Mutational analysis of a minibinder against a bacterial acylphosphatase

The starting design was a helical minibinder of 94 residues, modelled against a bacterial acylphosphatase. All structures and changes in binding reported here were computational predictions, and none was measured experimentally.

Target sequence: MVLFRAHVLVSGRVQGVFFRESTRRCAEALGLSGFVRNLPDGRVEALFSGEEGAVHRALDFVRRGPPGAQVTDVHVDLNPPRADADEGSTEFRIQSAPHC

Starting design: SVKFTEEDERMLRELIKTFKELEPSIDEDDIRNSFRNYREDNPGEEFDSKKKLEKWDKIAGYILKKLIRAMPDDAEYFEKKLEEAREKMKKKLQ

Predicted structure:
């Protein structure tokens, strides 16, 4: 089965508003795998992988954000090149920020 | 970006302790960034060492509000846990 994937970069006041935890809960309820993390530049990065309809529902969620967030822009890249670390995972995880 | 004073770092350490005890799965970066958001929204607010509990309570309430808005199904639980933490902090500062 080929999984549908979306890579997302969310801009605005999106850190310090529990964006990652609310995103994890949304993704888990939708049966999606992937990750969400804070970036050093203040954005939130996420990857959603799973059934296409569920991925689009997760995109709708991050475009709004939790009520405490102020989302100003969302960059979406559908079906980006797969990293080897994505294979076999069925979990949605909150990840640490990448090394600058 | 707001730079944290020595007093800010002490307050932040207390807030991280509070919220990690309230819910261990909370990432301390969320607390740090929420505190930074508070400081940006309240520029020039002065720290009065005589009102440490009042300051802690104000900022903890700000953070709780963000937490509850993000996870509304757990609101009553989080509110109860913060009230317990407030009573503990009150005794600590007597």
């Amino acid at each position: 089965m080929v999984l549908f994937r979306a890579h997302v970069l969310v801009s605005g006041r999106v850190q310090g508003v529990f964006f990652r935890e609310s995103t994890r809960r949304c993704a888990e309820a939708l049966g999606l795998s992937g990750f969400v993390r804070n970036l050093p530049d203040g954005r939130v990065e996420a990857l959603f992988s799973g059934e296409e309809g569920a991925v689009h529902r997760a995109l709708d969620f991050v475009r709004r954000g939790p009520p405490g967030a102020q989302v100003t822009d969302v960059h979406v890249d559908l079906n980006p090149p797969r990293a080897d670390a994505d294979e076999g995972s069925t979990e949605f995880r909150i990840q640490s920020a990448p090394h600058c | 970006s707001v730079k944290f004073t020595e007093e800010d770092e002490r307050m932040l350490r207390e807030l991280i302790k509070t919220f990690k005890e309230l819910e261990p799965s909370i990432d301390e970066d969320d607390i740090r960034n929420s505190f930074r958001n508070y400081r940006e929204d309240n520029p020039g607010e002065e720290f009065d060492s005589k009102k440490k509990l009042e300051k802690w309570d104000k900022i903890a309430g700000y953070i709780l509000k963000k937490l509850i808005r993000a996870m509304p199904d757990d609101a009553e639980y989080f509110e109860k846990k913060l009230e317990e933490a407030r009573e503990k902090m009150k005794k600590k500062l007597q």

The binder met the target through its second and third helices and adjoining loops. Its acidic residues formed salt bridges with target arginines: Asp27 and Asp30 with Arg20, Glu40 and Asp41 with Arg13, and Asp74 with Arg25. Helix 2 lay along the target loop running from Arg13 to Phe18, and both helices packed around Phe18. Each step tested a mutation on the current lead, initially the starting design.

Step 1. D41L replaced the helix 2 aspartate that paired with target Arg13. Computed binding went down sharply, and the variant could not be placed reliably on the target. Leucine is close to aspartate in size but uncharged, so loss of the salt bridge was the likely cause.

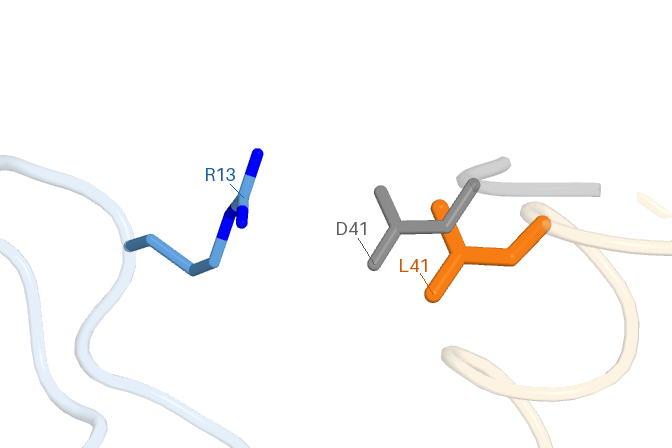
D41L beside target Arg13, with the old side chain in gray, the new one in orange and the target in blue. Only one of the repeated predictions is pictured each time, with dashes for its possible hydrogen bonds; the text counts only contacts that most of the models share.

Step 2. M71Y changed a loop methionine that rested against Glu21 and Arg25 on a target helix. Computed binding went down. The tyrosine packed against Glu21 and hydrogen-bonded to it but no longer touched Arg25, suggesting that the new bond did not make up for the lost packing.

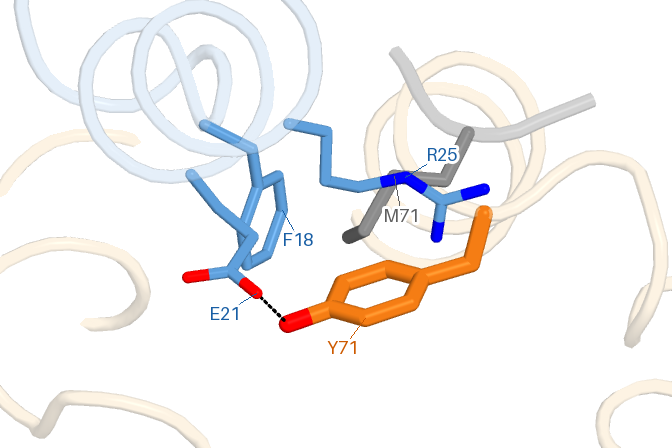
M71Y with target Phe18, Glu21 and Arg25.

Step 3. D29G removed a helix 2 side chain that only grazed target Arg20. The mutation lowered computed binding. Glycine made no lasting contact, although binder Asp30 gained a hydrogen bond to target Asn38. Glycine may have loosened the helix, or the negative charge near Arg20 may have been useful.

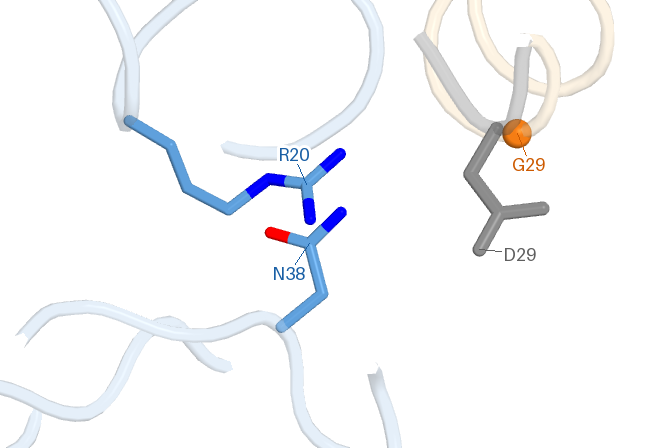
D29G with target Arg20 and Asn38.

Step 4. D27K reversed the charge of a loop residue that lay against target Arg20 and formed a salt bridge with it. Computed binding fell steeply. No dependable binding arrangement emerged, probably because lysine turned attraction to the arginine into repulsion.

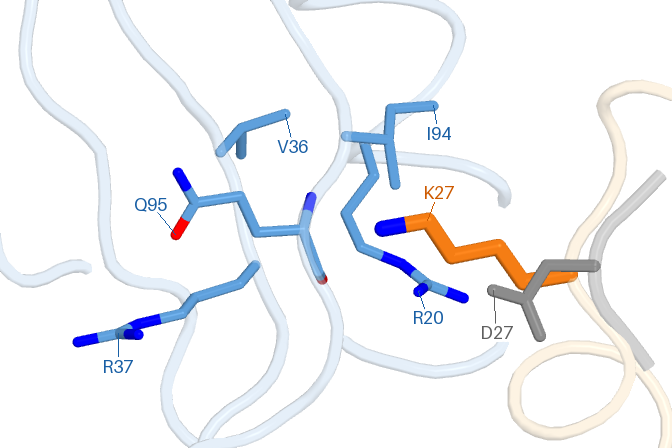
D27K overlaid on the earlier design's pose, near target Arg20, Val36 and Arg37.

Step 5. S34T added a methyl group to the helix 2 serine that sat against target Gly16 and hydrogen-bonded to its backbone. A large drop in computed binding followed, leaving the binder's position uncertain. Threonine retains a hydroxyl, but its branched side chain may not have fitted so close to the target backbone.

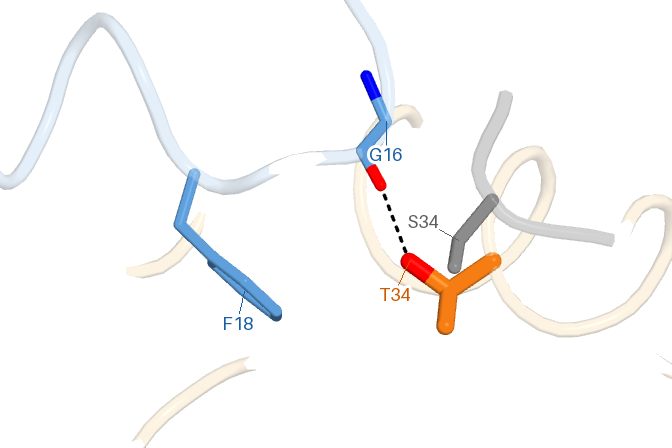
S34T with target Gly16 and Phe18.

Step 6. E40R put arginine in place of the helix 2 glutamate paired with target Arg13. Computed binding went far down, and the complex was no longer well defined. The new arginine would be expected to repel Arg13, and binder Asp41 apparently could not compensate.

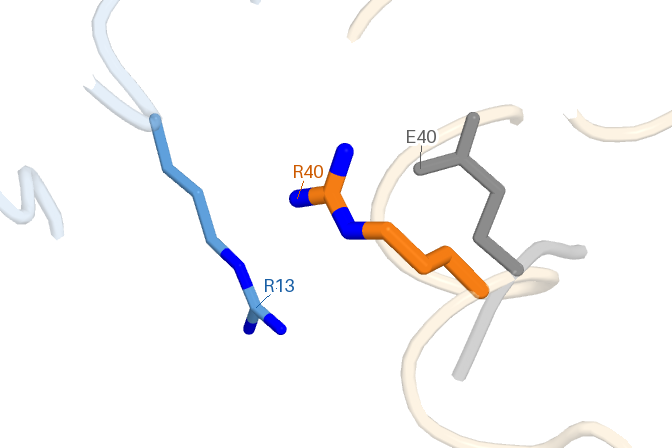
E40R with target Arg13.

Step 7. D30L altered a helix 2 aspartate that both touched target Phe18 and formed a salt bridge with Arg20. Computed binding dropped heavily, with no trustworthy placement. Leucine could in principle pack against an aromatic ring, so the missing charge seemed the more likely explanation.

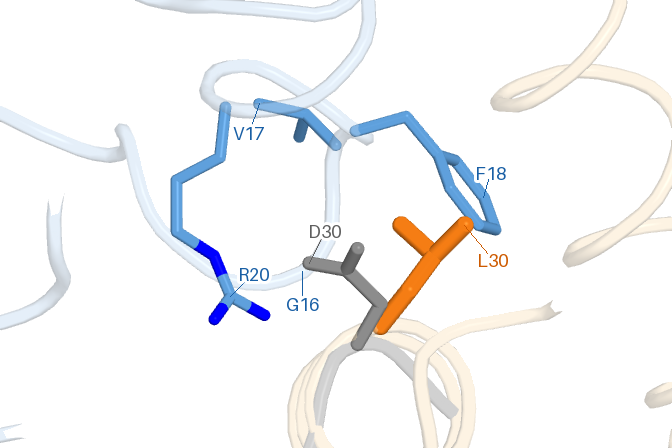
D30L overlaid on the earlier design's pose, with target Gly16, Val17, Phe18 and Arg20.

Step 8. S34R exchanged the serine bonded to the backbone of target Gly16 for a long, positive side chain. This sent computed binding down sharply, and the binder found no clear position. Together with S34T, the result suggested that the site had little room for anything larger than serine.

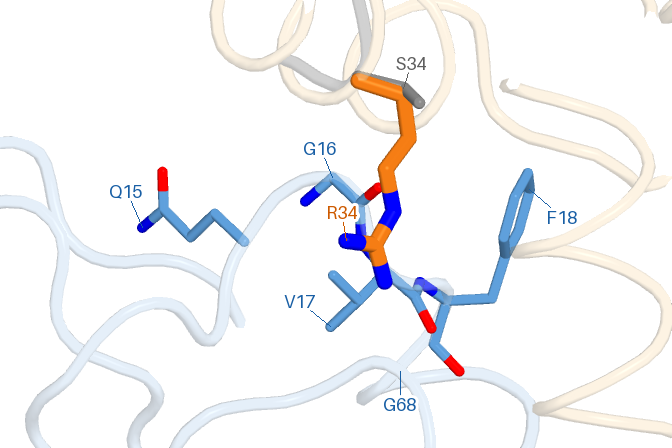
S34R overlaid on the earlier design's pose, with target Gln15 through Phe18 and Gly68.

Step 9. D74E lengthened the acidic loop residue paired with target Arg25. Computed binding stayed about level, and the mutation was not kept. Glutamate formed the same salt bridge, so the site appeared to tolerate the extra methylene group.

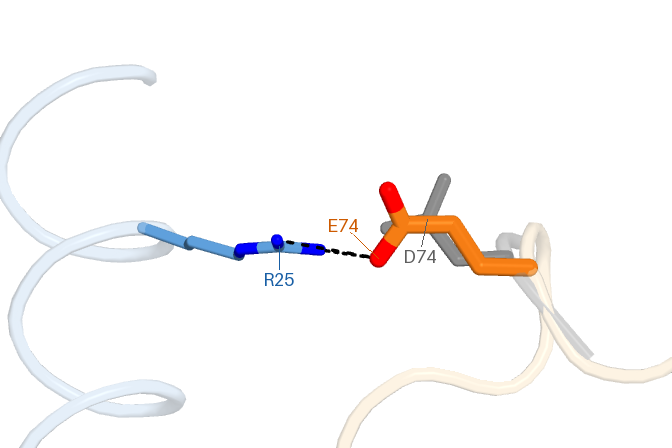
D74E with target Arg25.

Step 10. D74W replaced the same partner of target Arg25 with tryptophan. Computed binding went down by a wide margin, and no reliable complex was predicted. Since glutamate had been tolerated, the lost charge was a plausible cause, though the bulky ring may have contributed.

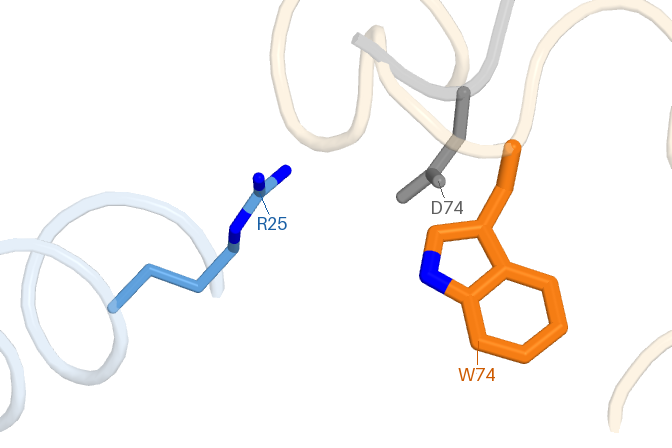
D74W with target Arg25.

Step 11. D41K placed lysine where aspartate had formed a salt bridge with target Arg13. The fall in computed binding was large, and the binder's placement was unresolved. Neutral and positive replacements had now both fared badly, pointing to a need for negative charge here.

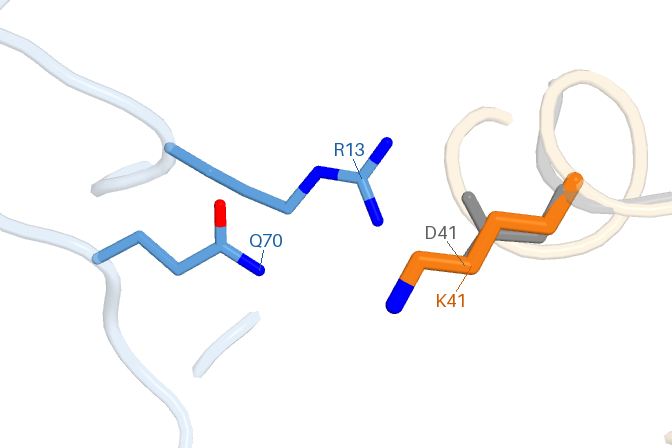
D41K overlaid on the earlier design's pose, with target Arg13 and Gln70.

Step 12. M71F substituted phenylalanine for the loop methionine lying against target Glu21 and Arg25. Computed binding went up, and the variant became the current lead. The ring kept both contacts and also reached target Phe18 and Ser22, while binder Ile63 and Ala70 lost their packing against Phe18. Phenylalanine probably filled the space between the target's loop and helix better than methionine. Tyrosine differs only by a hydroxyl, whose added length and polarity may have prevented the same fit.

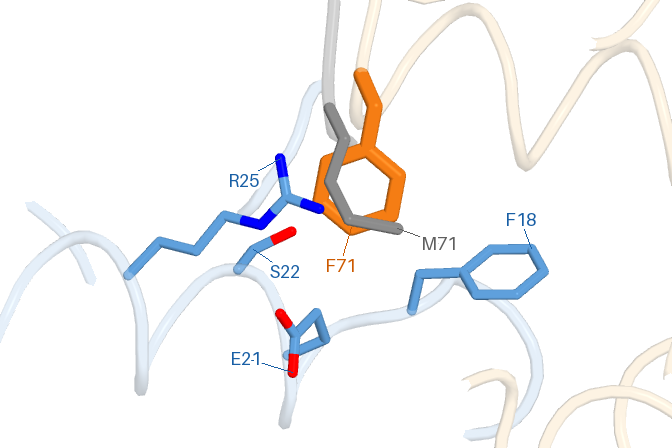
M71F with target Phe18, Glu21, Ser22 and Arg25.

Step 13. D30M, made on the lead carrying Phe71, replaced the aspartate that contacted target Phe18 and paired with Arg20. Computed binding declined steeply, and the variant had no dependable position on the target. Flexible methionine fared badly just as branched leucine had, which again implicated charge more than shape.

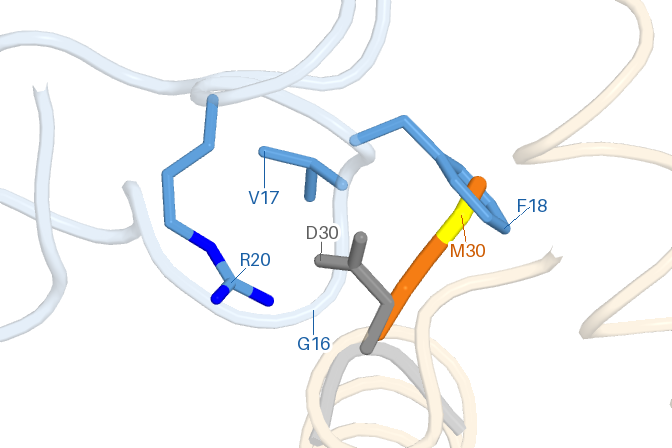
D30M overlaid on the earlier design's pose, with target Gly16, Val17, Phe18 and Arg20.

Step 14. K66Q changed a helix 3 lysine that packed against target Phe18. Computed binding rose, and the variant, carrying both M71F and K66Q, became the current lead. Glutamine also packed against Phe18, so the contacts did not explain the gain. Removing a positive charge near an arginine-rich surface may have helped.

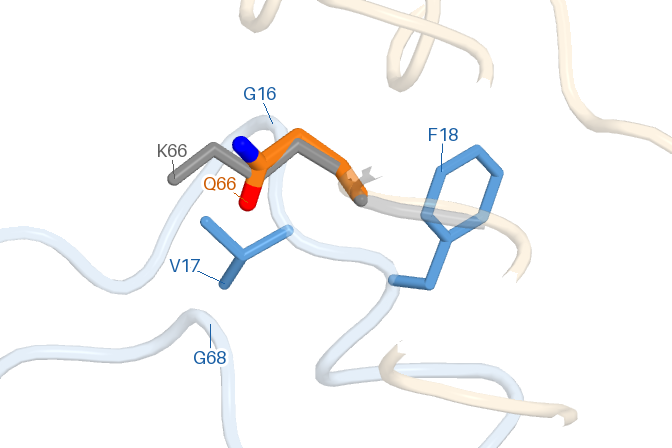
K66Q with target Gly16, Val17, Phe18 and Gly68.

Step 15. D73E extended a binder loop aspartate that had no consistent contact with the target. Computed binding was essentially unchanged, and the current lead was retained. Glutamate reached target Arg25 and formed a salt bridge, which perhaps added little because binder Asp74 was already available to that arginine.

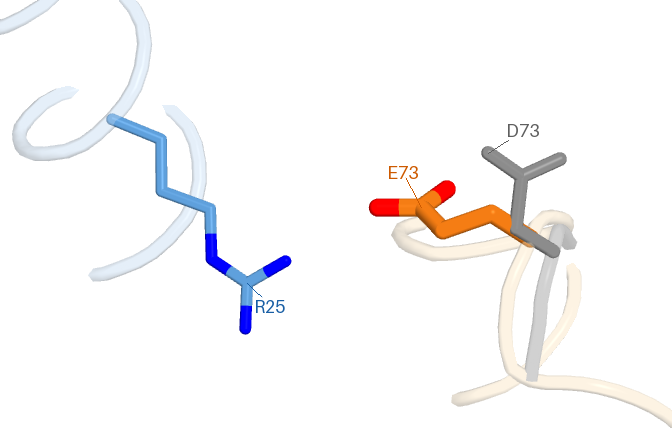
D73E with target Arg25.

Step 16. E6K reversed the charge of a helix 1 residue that lay away from the target. Computed binding held roughly steady, and the mutation was not carried forward. Lysine likewise made no stable contact, consistent with a position outside the interface.

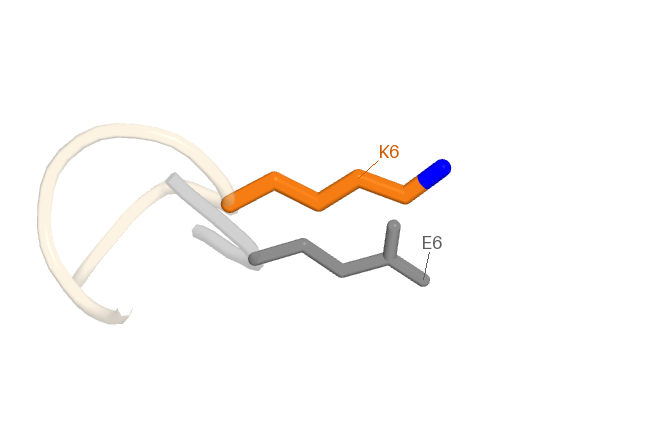
E6K, with no target residue close enough to be drawn.

The best design overall was the lead from step 14, carrying M71F and K66Q. Its computed binding was far above that of the starting design, and its interface was predicted with confidence.

Final design: SVKFTEEDERMLRELIKTFKELEPSIDEDDIRNSFRNYREDNPGEEFDSKKKLEKWDKIAGYILKQLIRAFPDDAEYFEKKLEEAREKMKKKLQ

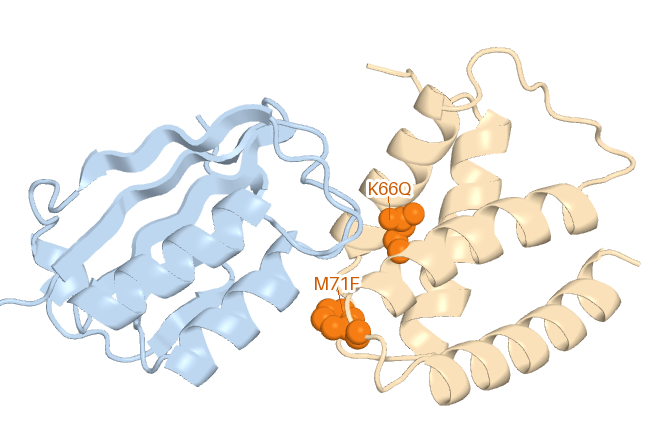
The final complex, with the target in pale blue, the binder in pale orange and the mutated side chains Gln66 and Phe71 as orange spheres.

Taken together, the predictions favored a binder that met the target's arginines with acidic side chains: Asp27 and Asp30 opposite Arg20, and Glu40 and Asp41 opposite Arg13. Either aspartate or glutamate served at binder position 74, although its salt bridge with target Arg25 was not among the final design's contacts. Along the target loop, the small binder residue Ser34 was preferred against Gly16. Binder Asn33 and Asn37 hydrogen-bonded to target Gln15, and binder Arg69 to the backbone of target Pro67, but these positions were not varied.

Target Phe18 was surrounded in the final design by binder Asp30, Gln66, Leu67, Ala70 and Phe71. Here the predictions favored a nonpolar aromatic ring at position 71, spanning from Phe18 to the target helix, and neutral glutamine over lysine at position 66. They disfavored hydrophobic or positive replacements for the acids facing the arginines, larger side chains at position 34, tyrosine at position 71 and glycine at position 29.